The target is a DUF6869 domain-containing protein from the PVC group of bacteria, and the sequence shown may be only one domain of it. The binder is an antibody Fv, a heavy-chain variable domain (HC) paired with a light-chain variable domain (LC). Residues are numbered sequentially along each chain shown, not by an antibody numbering scheme.

Target sequence: MENANQIKKVSTLVDAWFAGEHTMFDSCTEEPEIAWQAILEISQRDLTDEQRALLAGGPLETLLSWHGGSFIDRVVDEAKRSPRFRHLLGGVWRQDMPEEIWERIIKLRKDVW

Starting design, HC then LC: VH: EVQLVESGGGLVQPGGSLRLSCAASGFPLSLVYMSWVRQAPGKGLEWVSVIDYGGSTSYADSVKGRFTISRHNSKNTLYLQMNSLRAEDTAVYYCARMLLGFDVWGQGTTVTVSS VL: DIVMTQSPSFLSASVGDRVTITCRASQGIFNDLAWYQQKPGKAPKLLIYAASKRLSGVPSRFSGSGSGTEFTLTISSLQPEDFATYYCQQSFDTFLLTFGQGTKLEIK

Co-folded model of the target and the binder:
Amino acid sequence: MENANQIKKVSTLVDAWFAGEHTMFDSCTEEPEIAWQAILEISQRDLTDEQRALLAGGPLETLLSWHGGSFIDRVVDEAKRSPRFRHLLGGVWRQDMPEEIWERIIKLRKDVW
Amino acid sequence: EVQLVESGGGLVQPGGSLRLSCAASGFPLSLVYMSWVRQAPGKGLEWVSVIDYGGSTSYADSVKGRFTISRHNSKNTLYLQMNSLRAEDTAVYYCARMLLGFDVWGQGTTVTVSS
Amino acid sequence: DIVMTQSPSFLSASVGDRVTITCRASQGIFNDLAWYQQKPGKAPKLLIYAASKRLSGVPSRFSGSGSGTEFTLTISSLQPEDFATYYCQQSFDTFLLTFGQGTKLEIK
């Protein structure tokens, strides 16, 4: 029951994102596990460069800025495993991201890219 | 379809204030970084300010403390409040979308600061 | 601050020539580099992003290369409409974006 509800929430976010709706910021800040799953699913689709930049500079960056401590290990692991996710992560900017989180991303770009 | 239109430029005396507007159409400006970039007569491009997806802002040192970038999401409009204007602020001011670099620019609005 | 230095500041060339403009960053910026074209009285136009990716609609004679601290914009065969001022810009530090000083490309 709870897994089915979460799957529905993720599916709703993914559909809304492709429709151009503004729903993902609140999920990134308030329901980060749901947002993470949506970002993962979107990242595996055949995205245009514009779509990839929108996902990276919006939802993914927001997730890292607000919840980086909880997600940075998973982000690093996914970037090592998935060329598509690695390509997405290259579009994330520092902005107001915590220094320790940003340093992990820079180290990843240096070591794996 | 994707368009940025600046307005609010004009002639103002040193120490004066001016508010620039940038109306966006064809995309929600709240989903991307938005910037102001200026160009003094006969000079190069100078970045002025940015507002990101979450509303965080940053400014060039030359304008910090005097200029304020903001946005009104429901009006899809970006603003630049310019206070304590100086002669060196004379320029064409562009708003620009930051997505794949500055991939969409307005036509610019001219600010002239002169006695 | 990340200082972007373009070379040359002025370039004179003929239609059909191959030209190369260089941009140097004062620190490593990976591939977070864009190239812009600006004609008099007009807004800048994005040509190249991520150091080497051509924006849709930009002619194939424009190419970008480089990473780290040194980048180039190459125009393989100049056309009359390519005479303009060119700027590079780093987006590595989005809280302090900076442009190169510009390269004016003039007809010889």

All structures here are predicted, and every verdict on binding is also computed, taken from how a structure prediction model rated the interface; nothing has been measured.

In the starting model, the antibody sits on a patch built from several helices and the loop running from the target's Trp93 to Asp96. The HC covers one side: Leu31 and Tyr33 from CDR-H1 meet the target's His22, Glu61 and Trp93, Tyr53 from CDR-H2 lies over Phe25, Gly58, Pro59 and Thr62, and Leu99 and Leu100 from CDR-H3 rest against the helix carrying Asp49, Glu50, Ala53 and Leu54. The LC takes the other side, with Phe30 and Phe92 near the target's Ile106, Asp32 paired with Arg109, and Lys53 paired with Asp49. The patch is mixed, with oily surface, acidic residues and a few basic ones. Each variant below is judged against the current lead, which at the outset is this starting design.

What happens if a charge is removed from the middle of CDR-H2? The replacement is HC D52N. Asp52 hydrogen-bonds to the target's Gln95 and packs against it, but it also sits close to the target's Asp96, which carries the same negative charge.

Prediction: the variant comes out ahead and becomes the current lead. Asn52 touches Gln95 only lightly, so the gain doesn't come from a stronger local contact. Relief of the repulsion with Asp96 is the likely reason. Nearby, HC Tyr53 now hydrogen-bonds to the backbone of the target's Phe25.

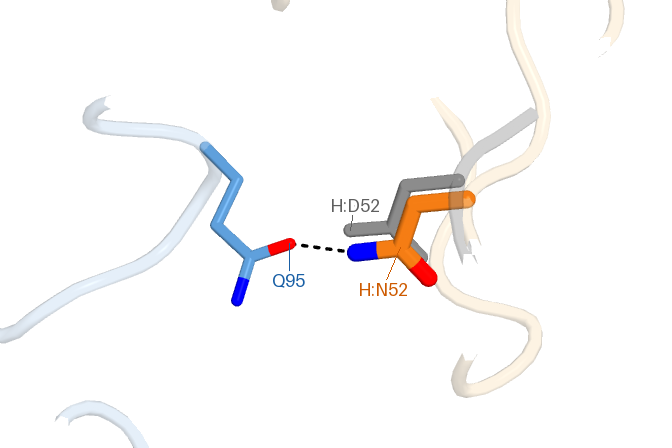
HC D52N beside the target's Gln95, with the old side chain in gray, the new one in orange and the target in blue. Throughout, dashed lines are the polar contacts of just the one model drawn; the text follows the consensus of the predictions, so the two can differ.

Can a large aromatic fill space in CDR-H2 while an LC charge is neutralized? This variant joins HC G54W + LC D32Q. Gly54 makes only slight contact with the target's Phe25, while LC Asp32, in CDR-L1, forms a salt bridge with the target's Arg109.

Prediction: the pair is predicted to destabilize the complex strongly, and the current lead stays. The model places neither new side chain with confidence, so there are no new contacts to interpret. Glutamine has no charge to offer Arg109, which may be part of the loss, but the two replacements can't be separated.

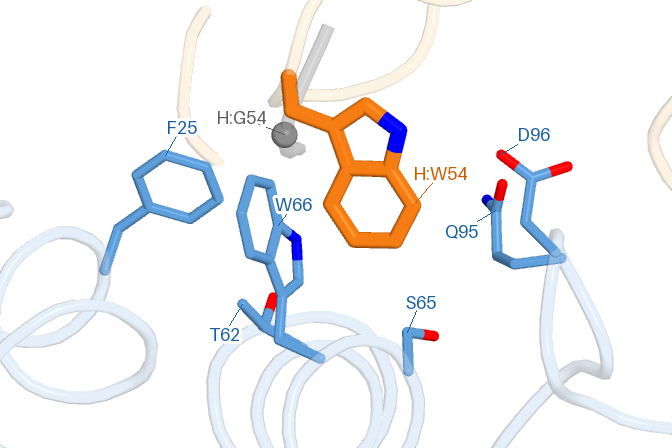
HC G54W, drawn with the target's Phe25, Thr62, Ser65, Trp66, Gln95 and Asp96.

How does the target's Trp93 respond to new neighbors from both chains? The variant is HC M98L + LC T94P. Met98 in CDR-H3 and Thr94 in CDR-L3 both pack against Trp93.

Prediction: there is next to no change, and the current lead stays. Leu98 and Pro94 both still pack on Trp93, and the backbone of LC Ser91 gains a hydrogen bond to it. Similar contacts fit a similar result, though two opposing effects could also cancel out.

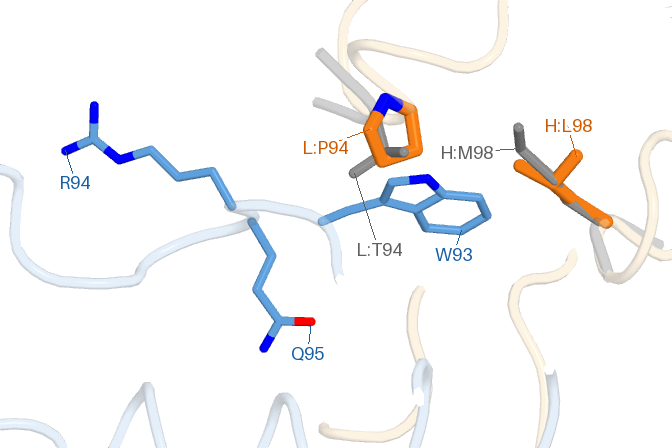
HC M98L and LC T94P around the target's Trp93, Arg94 and Gln95.

What does the proline do by itself? Here LC T94P is the only replacement, again starting from a threonine that packs on the target's Trp93.

Prediction: predicted affinity is lower, so the lead is unchanged. Pro94 keeps the packing on Trp93, and the hydrogen bond from the Ser91 backbone appears again, but HC Tyr53 loses its packing on the target's Thr62. Proline's rigidity, or its lack of threonine's hydroxyl, may be to blame. Set beside the previous variant, this result suggests that M98L was making up for the proline.

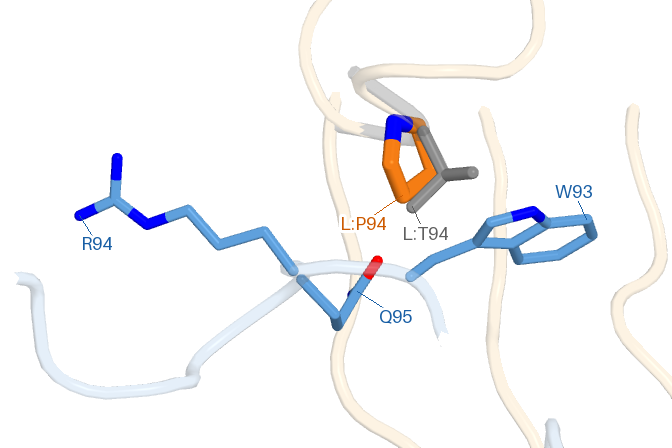
LC T94P with the target's Trp93, Arg94 and Gln95.

Would a positive charge serve better opposite the target's Asp96? The replacement is HC S56R in CDR-H2. Ser56 is small and neutral, and it hydrogen-bonds to Asp96.

Prediction: this variant falls far behind, and the lead holds. Arg56 does form a salt bridge with Asp96, while HC Tyr33 loses a hydrogen bond to the target's Gln95. The contacts alone don't account for so large a drop. One possibility is that a long, charged side chain costs more to settle here than its new ion pair returns.

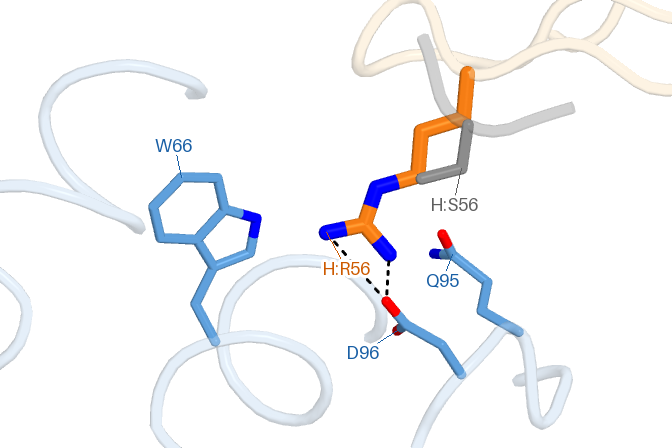
HC S56R near the target's Trp66, Gln95 and Asp96.

Does position 53 of the HC need an aromatic ring, or is any oily side chain enough? The replacement is Y53L. In the current lead, Tyr53 packs on the target's Phe25, Gly58, Pro59 and Thr62 and hydrogen-bonds to the backbone of Phe25.

Prediction: the variant comes out behind and isn't carried forward. Leu53 makes only light contact with the target's Gly57, Gly58 and Gln95, and the salt bridge between LC Lys53 and the target's Asp49 is lost as well. Leucine is smaller than tyrosine and can't hydrogen-bond through its side chain, which probably explains the loss.

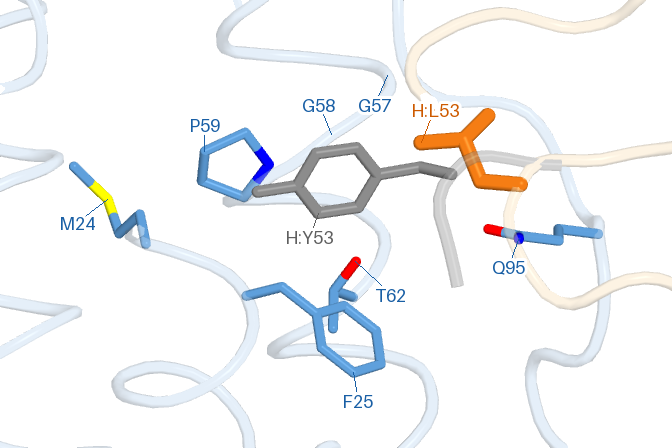
HC Y53L over the target's Met24, Phe25, Gly57, Gly58, Pro59, Thr62 and Gln95.

What if two oily residues, one in each chain, change shape? The variant is HC M98L + LC F30I. Met98 packs on the target's Trp93, and Phe30 in CDR-L1 packs on the target's Ile106, Arg109 and Lys110.

Prediction: the pair is predicted to stabilize the complex, and it becomes the current lead, which now carries HC D52N, HC M98L and LC F30I. Leu98 and Ile30 keep the partners of the residues they replace. Around them, LC Asp32 gains a hydrogen bond to Trp93, LC Ser91 packs on Trp93, and LC Thr94 hydrogen-bonds to the backbone of the target's Gln95. The more compact side chains may let the LC settle more closely, but F30I is never tested alone, so its share is unknown.

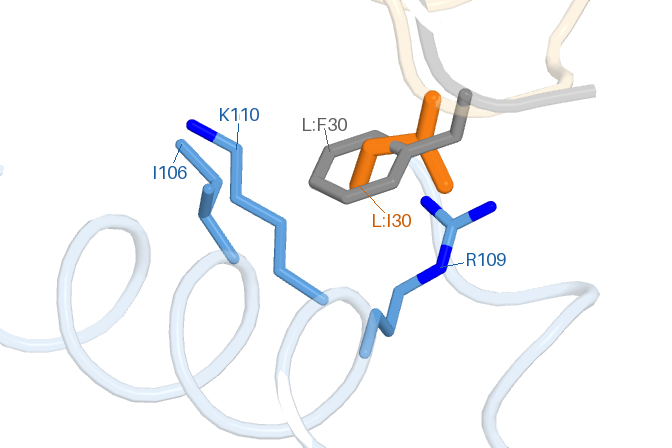
LC F30I with the target's Ile106, Arg109 and Lys110.

Can the tip of CDR-H2 do without its large side chain? This variant joins HC Y53G + HC G54A. Tyr53 has the broad contacts described above, while Gly54 only grazes the target's Phe25.

Prediction: predicted affinity is much lower, and the lead stays. Gly53 and Ala54 make only slight contacts with Phe25, and Ala54 also brushes Thr62. HC Leu31 picks up packing on the target's Gly20 and Phe25, but the Ser56 hydrogen bond to Asp96 and the LC Lys53 salt bridge to Asp49 disappear. Losing the bulk of the tyrosine is the likeliest cause, though G54A came with it.

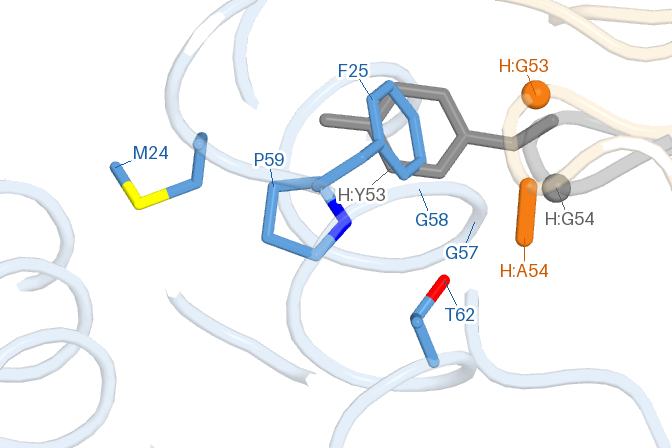
HC Y53G and G54A with the target's Met24, Phe25, Gly57, Gly58, Pro59 and Thr62.

Could a reshaped oily residue in CDR-H1 work alongside a lysine in CDR-H2? The variant is HC L31I + HC S56K. Leu31 packs on the target's His22, and Ser56 hydrogen-bonds to the target's Asp96.

Prediction: the complex is predicted to be less stable, and neither replacement is kept. Ile31 packs on His22 and also Leu54, and Lys56 forms a salt bridge with Asp96. Elsewhere, the LC Lys53 salt bridge to Asp49 and the packing of HC Tyr33 on Gln95 are lost. As with arginine at position 56, an added ion pair doesn't bring a better result, but the two effects can't be split here.

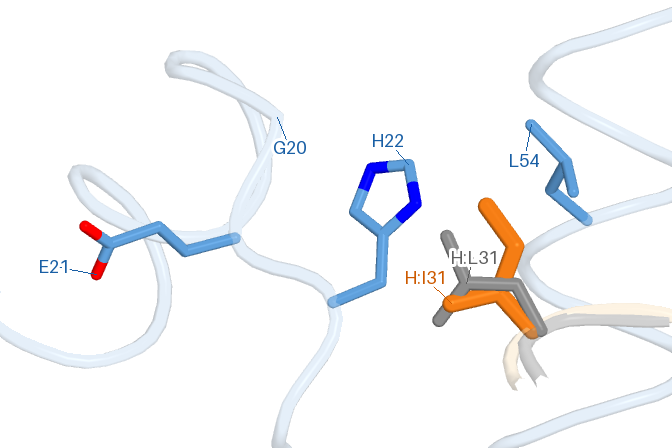
HC L31I beside the target's Gly20, Glu21, His22 and Leu54.

How much does one hydroxyl matter? HC Y33F takes only that group from Tyr33, which hydrogen-bonds to the target's Glu61 and packs on Glu61, Trp93 and Gln95.

Prediction: the variant comes out far behind, and the lead is unchanged. Phe33 still packs on Trp93 and Gln95 but loses its contacts with Glu61. On the LC, Asp32 loses its hydrogen bond to Trp93 and Lys53 its salt bridge to Asp49. Because the ring is kept, the missing polar group facing an acidic residue is the probable reason.

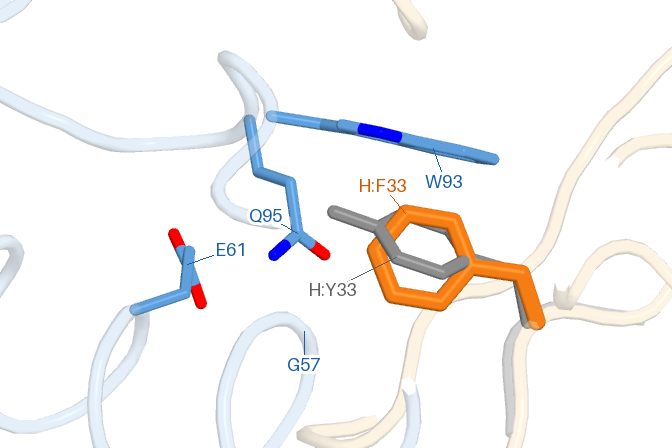
HC Y33F with the target's Gly57, Glu61, Trp93 and Gln95.

Would a larger aromatic that can still hydrogen-bond suit that position? This variant joins HC Y33W + HC L100F. Tyr33 is as just described, and Leu100 in CDR-H3 packs on the target's Asp49 and Glu50.

Prediction: predicted affinity is lower, so the lead stays. Trp33 packs on Trp93 and Gln95 and hydrogen-bonds to the backbone of the target's Gly57, but it no longer engages Glu61. Phe100 adds contact with Ala53. The lost link to Glu61 again offers a plausible reason, although L100F may contribute.

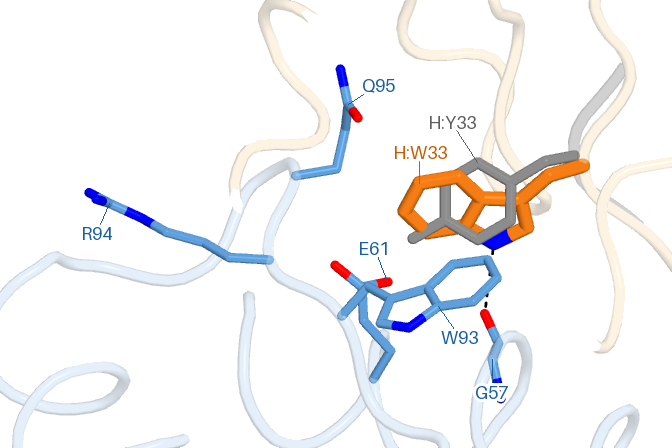
HC Y33W with the target's Gly57, Glu61, Trp93, Arg94 and Gln95.

Can polar side chains replace oily contacts at two HC positions? The variant is Y53Q + L100Q. Tyr53 covers Phe25, Gly58, Pro59 and Thr62 on the target, and Leu100 packs on Asp49 and Glu50.

Prediction: the pair is predicted to destabilize the complex strongly, and it is dropped. The whole binding pose shifts. Gln53 packs on Phe25 and hydrogen-bonds to Gln95 and to the backbone of Gly57, while Gln100 packs on Ala53. New hydrogen bonds evidently don't make up for the lost oily and aromatic surface, but either replacement could be behind the shift.

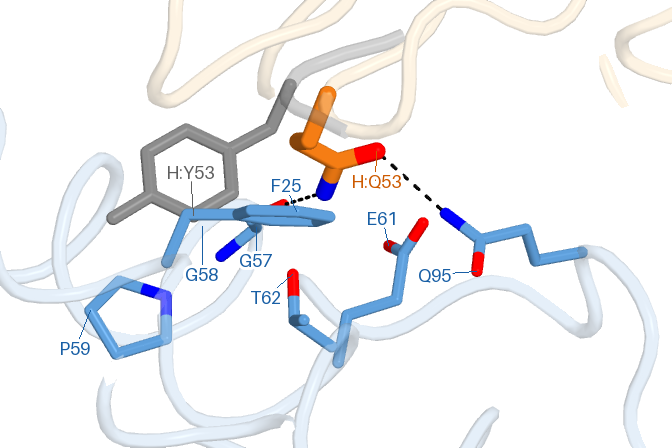
HC Y53Q with the target's Phe25, Gly57, Gly58, Pro59, Glu61, Thr62 and Gln95.

What about a positive charge at position 53, with acidic Glu61 nearby? The replacement is HC Y53K, again removing the tyrosine that packs on Phe25, Gly58, Pro59 and Thr62.

Prediction: the variant lands far behind the current lead, which stays. Lys53 forms a salt bridge with the target's Glu61, packs on Gly57 and Gln95, and hydrogen-bonds to the backbone of Gly57. Yet HC Tyr33 loses both its hydrogen bond to Glu61 and its packing there. The lysine seems to compete for a partner that was already in use, while giving up the aromatic contacts.

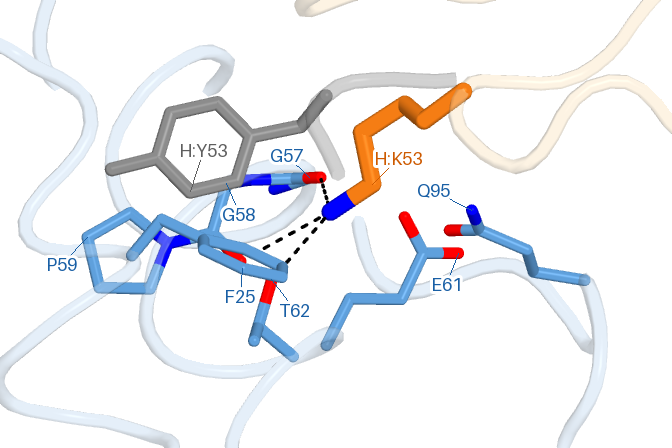
HC Y53K with the target's Phe25, Gly57, Gly58, Pro59, Glu61, Thr62 and Gln95.

Does a small serine in CDR-L3 matter? The replacement is LC S91G, and Ser91 packs on the target's Trp93.

Prediction: predicted affinity drops sharply, and the serine is retained. The backbone of Gly91 hydrogen-bonds to Trp93, but LC Asp32 loses its own hydrogen bond to Trp93 and LC Asn31 loses one to Arg109. Glycine has no side chain to pack and makes a loop more flexible, which may loosen this part of the LC.

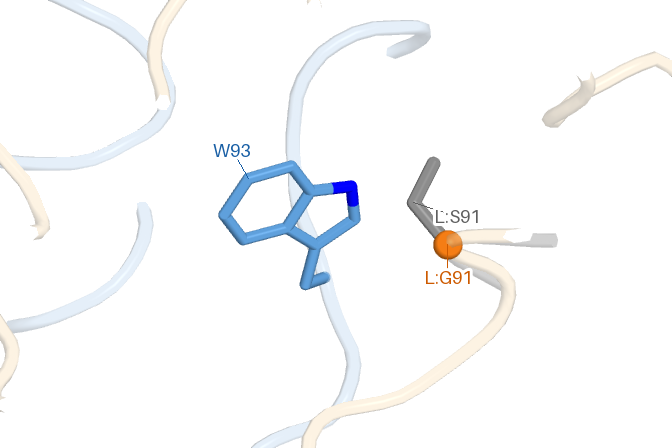
LC S91G beside the target's Trp93.

Finally, what does a residue without steady target contact contribute? The replacement is HC L29I in CDR-H1, where Leu29 has no lasting partner on the target.

Prediction: the result is essentially level, and the replacement isn't carried forward. Ile29 has no steady target contact either. Leucine and isoleucine are similar in size and equally oily, so a flat outcome is unsurprising.

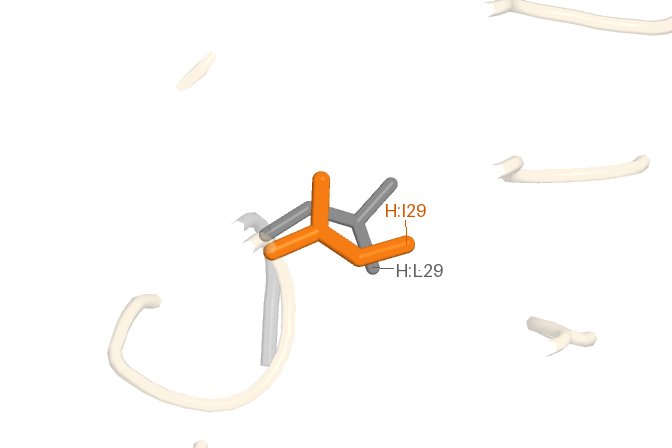
HC L29I, with no target residue close enough to be drawn.

The best design overall is therefore the lead carrying HC D52N, HC M98L and LC F30I, and it is predicted to bind far better than the starting design.

Final design, HC then LC: VH: EVQLVESGGGLVQPGGSLRLSCAASGFPLSLVYMSWVRQAPGKGLEWVSVINYGGSTSYADSVKGRFTISRHNSKNTLYLQMNSLRAEDTAVYYCARLLLGFDVWGQGTTVTVSS VL: DIVMTQSPSFLSASVGDRVTITCRASQGIINDLAWYQQKPGKAPKLLIYAASKRLSGVPSRFSGSGSGTEFTLTISSLQPEDFATYYCQQSFDTFLLTFGQGTKLEIK

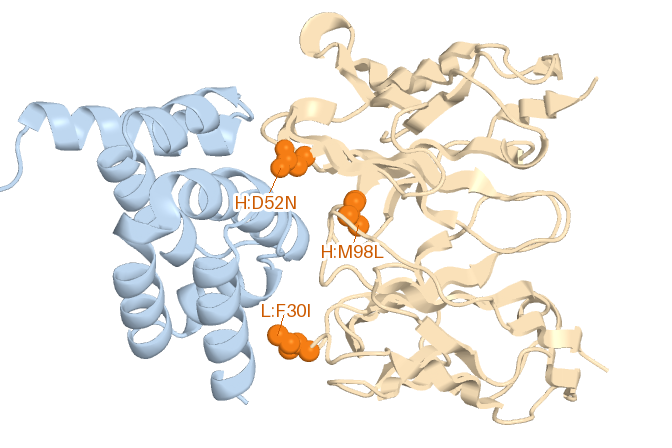
The whole final complex, with the target in pale blue, the binder in pale orange and the side chains that differ from the start as orange spheres.

What does this target want from a binder? The predictions favor a tyrosine at HC position 53, where leucine and lysine each fare worse alone, and glycine and glutamine fare worse in pairs. The side chain needed there is broad and aromatic, to cover Phe25, Gly58, Pro59 and Thr62. They also favor tyrosine at HC position 33, joining an aromatic ring to a polar group that reaches Glu61. Phenylalanine lacks that group, and tryptophan, tested alongside L100F, misses Glu61.

Around Trp93, the predictions favor compact residues: leucine at HC position 98, with serine at 91 and threonine at 94 on the LC. Isoleucine at LC position 30 suits the Ile106, Arg109 and Lys110 surface, though its benefit is seen only together with M98L. LC Asp32 and Lys53 offer charges that match Arg109 and Asp49, but neither has been tested by a replacement of its own.

Near Asp96, the predictions advise against a negative charge at HC position 52, yet they don't reward a positive one at position 56, where a small serine does better than arginine alone or lysine paired with L31I. The broader lesson is that a new salt bridge or hydrogen bond is not enough by itself: in these predictions, several variants gain one and still fall behind when established contacts are lost.